# Point mutants of a minibinder against the bacterial arsenic operon regulator

The target was the bacterial arsenic operon regulator.

Target sequence: MDKPTATKVFESLASGIRLDVWRLLVKAGLNGMVAGQLATELDLAPNTLSFHLKAMLHAGLVSVEQEGRFLRYRANIPLMLDLIGYLTEECCQGQPEQCADLRKSAGCCEAVLPPLSTTTEK

Starting binder sequence: SPVLLQRVKDEGYELMNRIADYVDDNDQELPQDVEDVFDEFEDDIEQGGKNLQKIFDKVKRVLKKKDPDAYDDVQDQLDKVQDAIDAFLQ

In silico complex, binder last:
């Protein structure tokens, strides 16, 4: 992931509604949610939700699949994991084991954190 | 130039973010005519940006007519989209 891509993701997530969409789609997992379900859960007019979803699609945060007359959206979890990796890259002077207590105290899911072994890039 | 067309696309989606945020913050609903004209704008970008100035002029007219307060709120971003179109066209 590069800086321009990360910036687009942050700009898209700088909205209470788009954060709610993201969290609902993450909670739905691999099944995702159809647009009508999202509109109902968020109490949004369908055309307002459509604008939010278009912006999130452009940022790469979600994918869409047509299922007959319905559009199903899914969170792009790999993109979010890449963002977390980008933000935490080379943490602790390239020695992430020094951050082991921080990981423990933060209560973070190990699946979303970089591995404890690190390669330093020049 | 593909790079300059991408700039138009990026600024256009940031404009959509700003409009959606304004509508949400003010307990409004996005007018259908505004959604429709942004669909036209997106379609033109995907087809190589052959009518960008004409369609963006329509975007501004429809937004100003349907939600003049949102139009005023996003003026700086409207200017950024225009600057991107100007750069793409020459």
């Amino acid at each position: 992931m590069d800086k321009p891509t990360a910036t687009k993701v942050f700009e898209s997530l700088a909205s209470g509604i788009r954060l709610d969409v993201w969290r609902l789609l993450v909670k739905a997992g691999l099944n995702g949610m159809v647009a009508g379900q999202l509109a109902t859960e968020l109490d949004l007019a369908p055309n307002t939700l459509s604008f939010h979803l278009k912006a999130m699609l452009h940022a790469g945060l979600v994918s869409v699949e047509q299922e007959g007359r319905f559009l199903r959206y899914r969170a792009n979890i790999p993109l979010m994991l890449d963002l977390i990796g980008y933000l935490t890259e080379e943490c602790c002077q390239g020695q992430p084991e020094q951050c082991a207590d921080l990981r423990k105290s933060a209560g973070c899911c190990e699946a979303v954190l970089p591995p404890l072994s690190t390669t330093t890039e020049k | 130039s593909p790079v300059l067309l991408q700039r138009v696309k990026d600024e256009g989606y940031e404009l959509m973010n700003r409009i959606a945020d304004y509508v949400d913050d003010n307990d409004q609903e996005l007018p259908q005519d505004v959604e429709d004209v942004f669909d036209e704008f997106e379609d033109d970008i995907e087809q190589g940006g052959k009518n960008l100035q004409k369609i963006f002029d329509k975007v501004k007219r429809v937004l100003k007519k349907k939600d003049p307060d949102a139009y005023d709120d996003v003026q700086d971003q409207l200017d950024k989209v225009q600057d991107a179109i100007d750069a793409f066209l020459q």

All structures and binding outcomes here were predicted in silico from a model's view of the interface, not measured.

## 1. Glu35 to Asp

Binder Glu35, in helix 2, lay against target Asn47 and Phe51 and hydrogen-bonded to target Ser50. Shortening it to Asp left predicted affinity about the same. Asp35 exchanged those contacts for a salt bridge with target Lys54, perhaps an even trade. The starting design was retained.

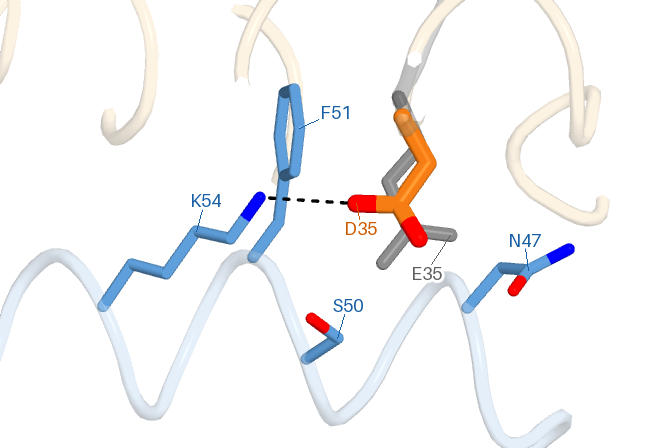
Glu35 to Asp, with the old side chain in gray, the new one in orange, and target Asn47, Ser50, Phe51 and Lys54 in blue. Here and below, any dashes link polar atoms that lie close in one sampled model; a bond that most other predictions lack is treated as absent in the text.

## 2. Asp21 to Tyr

In helix 1, binder Asp21 formed a salt bridge with target Arg18. Its mutation to Tyr was expected to hurt binding and was not kept. The mutant could not be placed reliably on the target, but a neutral ring would presumably be unable to replace the charge pairing.

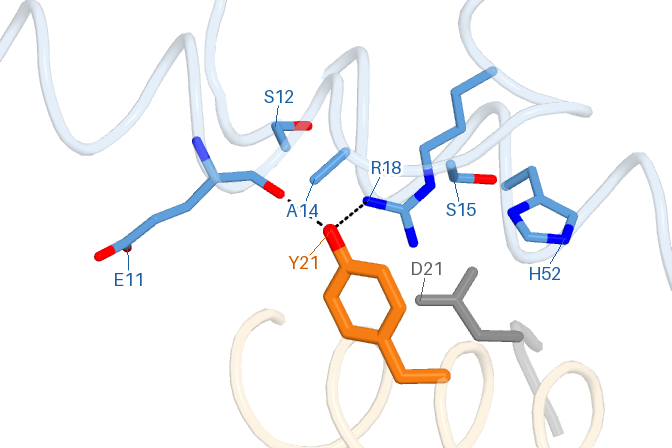
Asp21 to Tyr, with target residues including Ser15, Arg18 and His52.

## 3. Asp21 to Glu

This mutant lengthened binder Asp21, the partner of target Arg18, by one methylene group while preserving its charge. Predicted affinity was lower, so Asp stayed. The modelled binding mode was uncertain, although the result suggested that the reach of the carboxylate mattered as well as its charge.

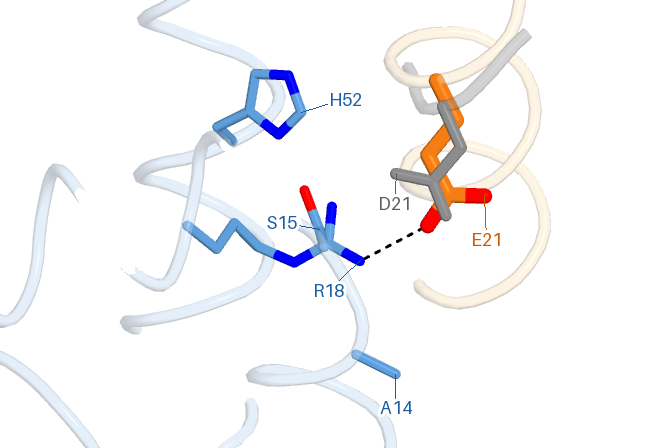
Asp21 to Glu, with target Ala14, Ser15, Arg18 and His52.

## 4. Asp10 to His

Binder Asp10, in helix 1, made a salt bridge with target Lys8 and a hydrogen bond to target His58. With His in its place, predicted affinity was essentially unchanged, and the mutation was not adopted. His10 only grazed target Lys8, Glu11 and His58, implying that the original polar contacts added little net benefit.

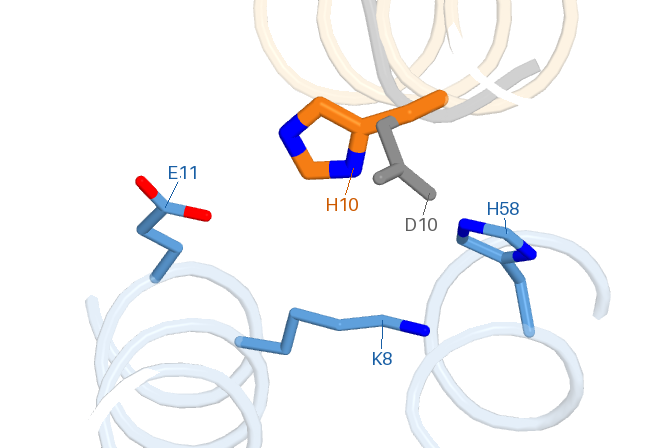
Asp10 to His, with target Lys8, Glu11 and His58.

## 5. Ala20 to His

The methyl group of binder Ala20, in helix 1, rested against target Phe51 and His52. Substituting His lowered predicted affinity, and the mutant was set aside. No dependable bound structure emerged; there may have been too little room for another ring beside the two target rings.

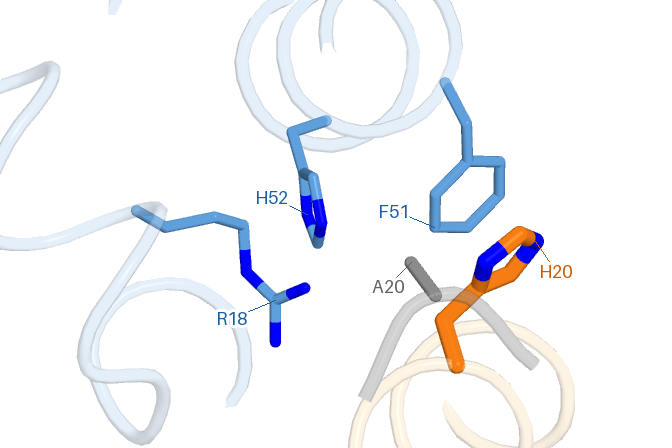
Ala20 to His, with target Arg18, Phe51 and His52.

## 6. Met16 to Tyr

Binder Met16, in helix 1, contacted target Phe51 and Lys54. Tyr at this position was expected to hurt binding greatly, and Met was retained. The new contacts could not be assigned with confidence. A rigid aromatic ring plausibly failed to fit a space to which flexible methionine could adapt.

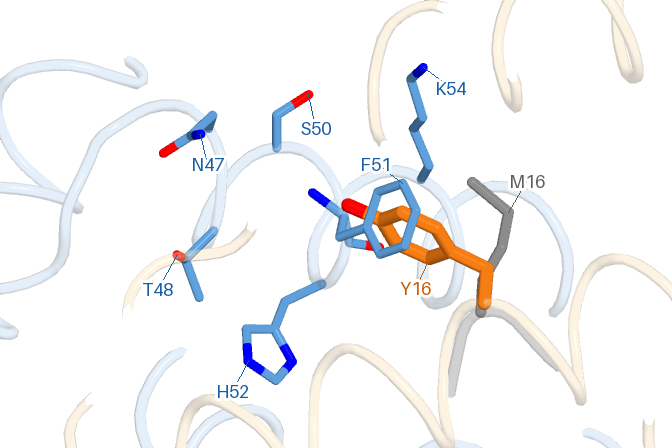
Met16 to Tyr, overlaid on the earlier design's pose, with target residues including Phe51 and Lys54.

## 7. Leu30 to Ile

Binder Leu30, in the loop between helices 1 and 2, made backbone hydrogen bonds to target Asn47 and Thr48 and nestled against both, as well as target Phe51. The Ile mutant had higher predicted affinity and became the best design so far.

Ile30 kept the same contacts, while binder Gln32 gained a hydrogen bond to target Asn47. Isoleucine branches closer to the backbone than leucine does, and may have settled the loop into a more favorable shape.

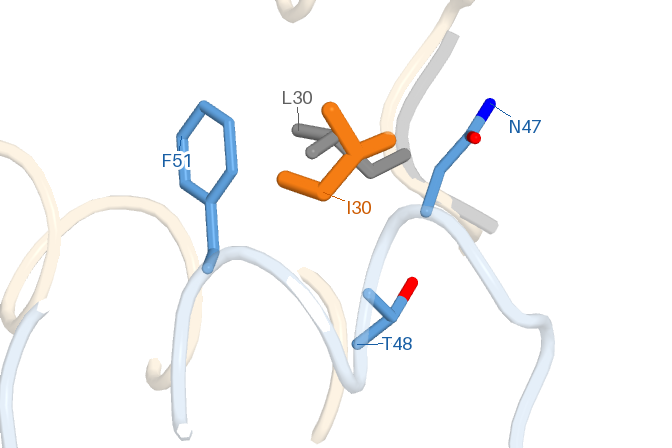
Leu30 to Ile, with target Asn47, Thr48 and Phe51.

## 8. Asp21 to Ala

In the best design so far, binder Asp21 hydrogen-bonded to target Ser15 besides pairing with target Arg18. Trimming it to Ala was expected to hurt, and Asp was kept. Ala21 had no persistent partner, binder Asn17 lost contact with target Arg18, and binder Glu14 no longer lay near target Glu11. Any relief from separating those like charges apparently did not offset the losses.

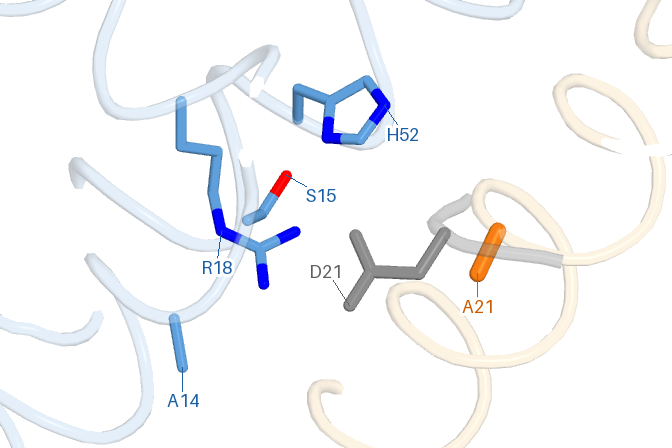
Asp21 to Ala, with target Ala14, Ser15, Arg18 and His52.

## 9. Glu42 to Phe

Binder Glu42, in helix 2, lay along target Lys54 and formed a salt bridge with it. Predicted affinity was higher with Phe, and this mutation was carried forward alongside Ile30.

Phe42 made no lasting contact with the target, so direct packing did not explain the gain. Binder Glu35, however, acquired a salt bridge with target Lys54. Removing one of several acids around that lysine may have let the others pair with it more effectively.

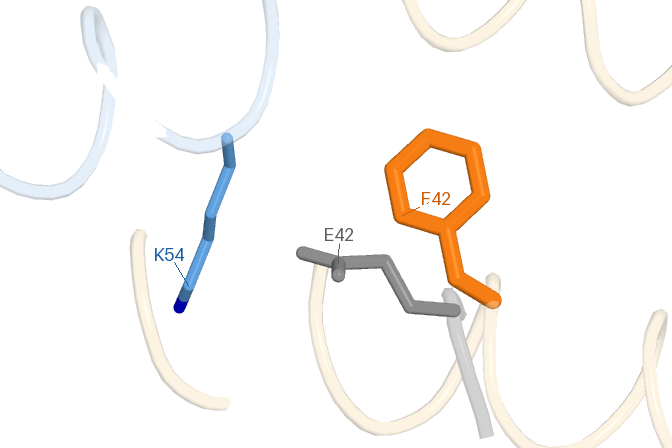
Glu42 to Phe, with target Lys54.

## 10. Ala20 to Gly

Binder Ala20 now rested on target His52, and mutation to Gly removed its side chain. The change was expected to help and joined the best design so far.

Gly20 only brushed target Phe51 and His52. Binder Tyr13 gained contact with target Ala55, while binder Met16 and Ile30 ceased packing against target Lys54 and Asn47, respectively. Together with the His mutant, this suggested a tight spot where less bulk let helix 1 seat better, despite glycine's usual cost to helix stability.

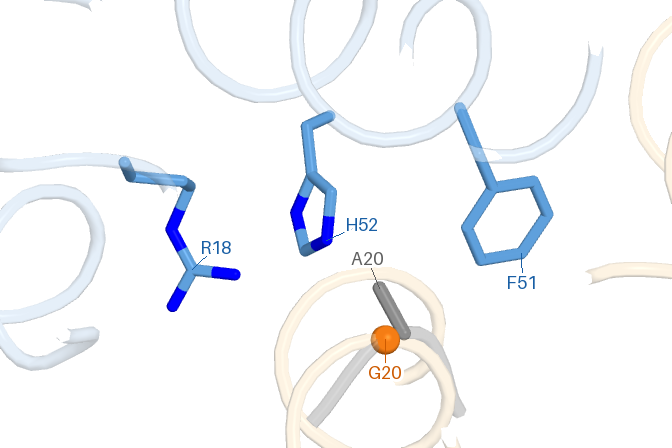
Ala20 to Gly, with target Arg18, Phe51 and His52.

## 11. Met16 to Tyr

With Gly20 in place, binder Met16 leaned only on target Phe51, and it was again mutated to Tyr. Predicted affinity was far lower, and the mutant was dropped. Its placement was once more uncertain. The smaller residue one helical turn away seemingly did not make room for the ring.

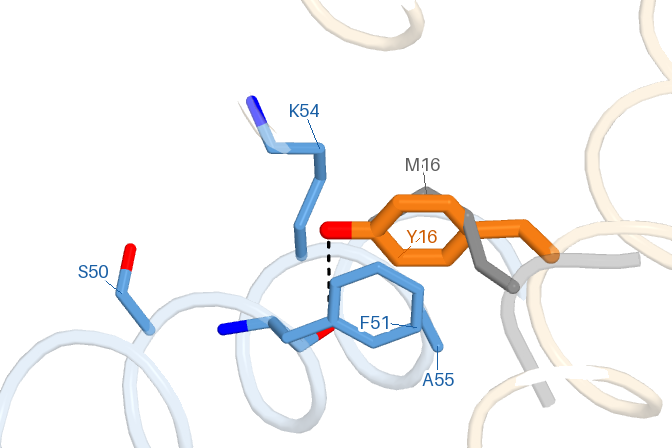
Met16 to Tyr, with target Ser50, Phe51, Lys54 and Ala55.

## 12. Asn17 to Ala

Binder Asn17, in helix 1, sat against target Arg18. Ala gave lower predicted affinity and was not carried forward. It made only glancing contact with target Arg18 and Ala55.

Binder Met16 and Ile30 regained their packing with target Lys54 and Asn47, whereas binder Tyr13 and Glu14 lost theirs with target Ala55 and Glu11. The longer, polar Asn probably helped position this stretch of helix.

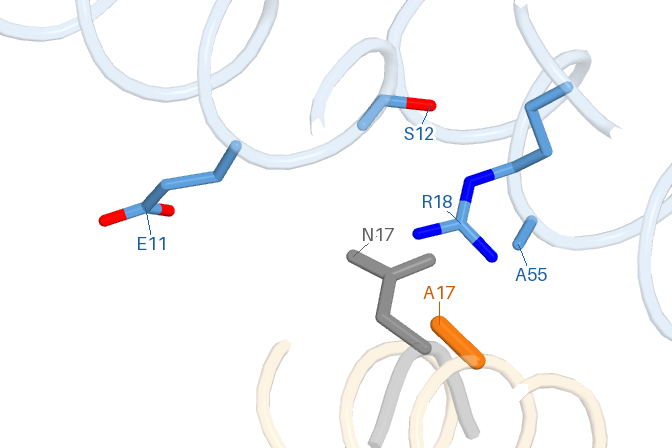
Asn17 to Ala, with target Glu11, Ser12, Arg18 and Ala55.

## 13. Asp39 to Tyr

In helix 2, binder Asp39 formed a salt bridge with target Lys54. Replacing it with Tyr was expected to hurt severely, so Asp remained.

Tyr39 hydrogen-bonded to target Ser50 and lay against target Lys54. Binder Met16 and Phe42 also gained contact with that lysine, and binder Val34 with target Phe51. Yet the salt bridges from binder positions 35 and 39 both disappeared, and the extra packing probably could not compensate for leaving the lysine's charge unpaired.

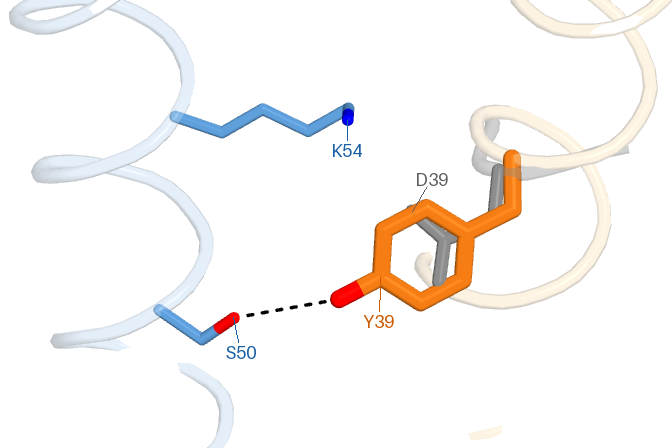
Asp39 to Tyr, with target Ser50 and Lys54.

## 14. Val34 to Ile

Binder Val34, in helix 2, scarcely reached target Phe51. Enlarging it to Ile made no appreciable difference to predicted affinity, and Val was retained. Ile34 did meet the ring, but other binder residues already surrounded it, perhaps leaving little to gain.

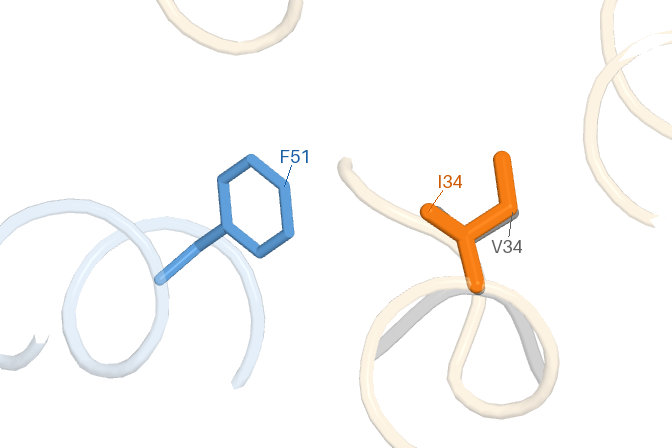
Val34 to Ile, with target Phe51.

## 15. Asp21 to Leu

Binder Asp21, still paired with target Arg18, was mutated to Leu, which is similar in shape but nonpolar. Predicted affinity was much lower, and the best design so far stood. Leu21 touched target Ser15 and could form no salt bridge. With Tyr, Glu and Ala also disfavored, the site appeared to require both a negative charge and a short side chain.

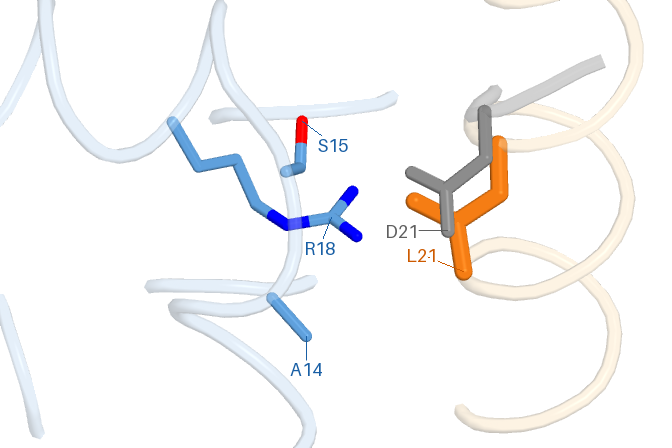
Asp21 to Leu, with target Ala14, Ser15 and Arg18.

## 16. Tyr13 to His

Binder Tyr13, in helix 1, lay across target Lys54, Ala55 and His58. The mutation to His was expected to hurt and was not kept. His13 contacted only target His58, to which it also hydrogen-bonded. That bond apparently did not repay the nonpolar contact given up by the smaller, more polar ring.

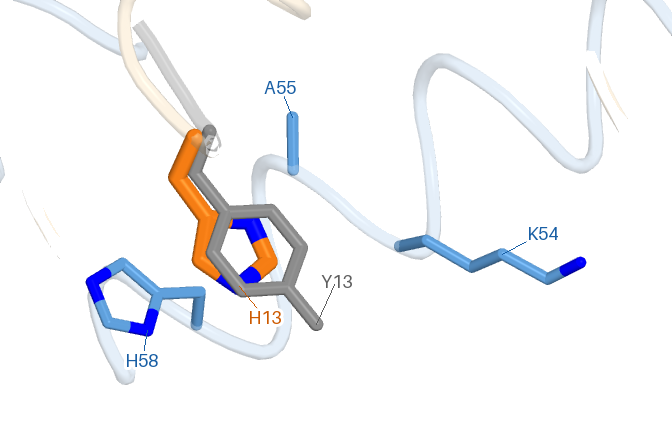
Tyr13 to His, with target Lys54, Ala55 and His58.

## 17. Tyr13 to Ile

Binder Tyr13, spanning target Lys54, Ala55 and His58, was next replaced with aliphatic Ile. Predicted affinity was higher, and the mutation was kept.

Ile13 fitted against target His58 and Ala59. Binder Met16 gained packing with target Lys54 and Ala55, as did binder Asp39 with that lysine, while binder Asp10 lost its hydrogen bond to target His58. A compact hydrophobic side chain may have suited this patch and let its neighbors approach the target helix.

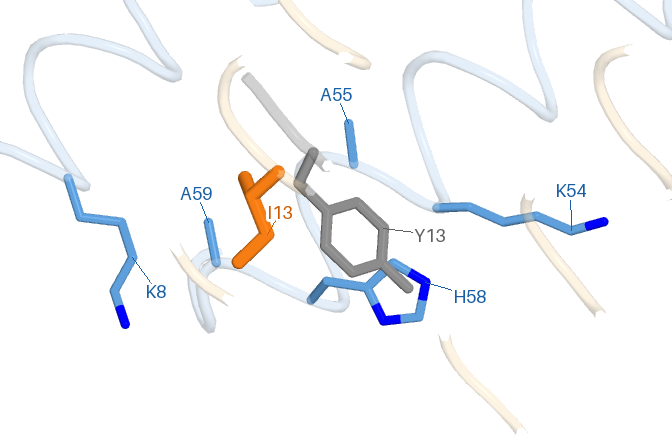
Tyr13 to Ile, with target Lys8, Lys54, Ala55, His58 and Ala59.

## Final design

The best design overall combined Tyr13 to Ile, Ala20 to Gly, Leu30 to Ile and Glu42 to Phe. Its predicted affinity was far higher than that of the starting design, and its interface was modelled with confidence.

Final binder sequence: SPVLLQRVKDEGIELMNRIGDYVDDNDQEIPQDVEDVFDEFFDDIEQGGKNLQKIFDKVKRVLKKKDPDAYDDVQDQLDKVQDAIDAFLQ

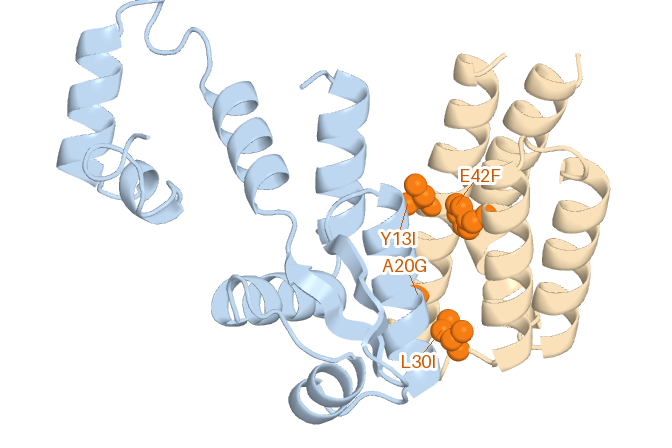
The final complex, with the target in pale blue, the binder in pale orange and side chains that differ from the start as orange spheres.

## What the predictions favored

The predictions favored close nonpolar packing along the target helix running from Phe51 to Ala59. Binder Met16, Ile19, Ile30 and Phe38 gathered around target Phe51, while binder Ile13 and, in the final model, Phe42 met target His58. Among the residues compared, the binder did best with compact Ile at position 13, flexible Met at 16 and minimal Gly at 20. Binder Ile30 tied the loop to target Thr48 through its backbone, and binder Gln32 hydrogen-bonded to target Asn47.

They also favored well-placed partners for two positive charges. Target Arg18 was best served by a short acid at binder position 21, supported by Asn17, and target Lys54 paired with binder acids at 35 and 39. A further acid at binder position 42 was dispensable, and positions 10, 34 and 35 tolerated the substitutions examined.

In the binder, the predictions argued against rings at positions 16 and 20, His at 13, trimming Asn17, any tested replacement of Asp21, and trading the salt bridge of Asp39 for aromatic packing.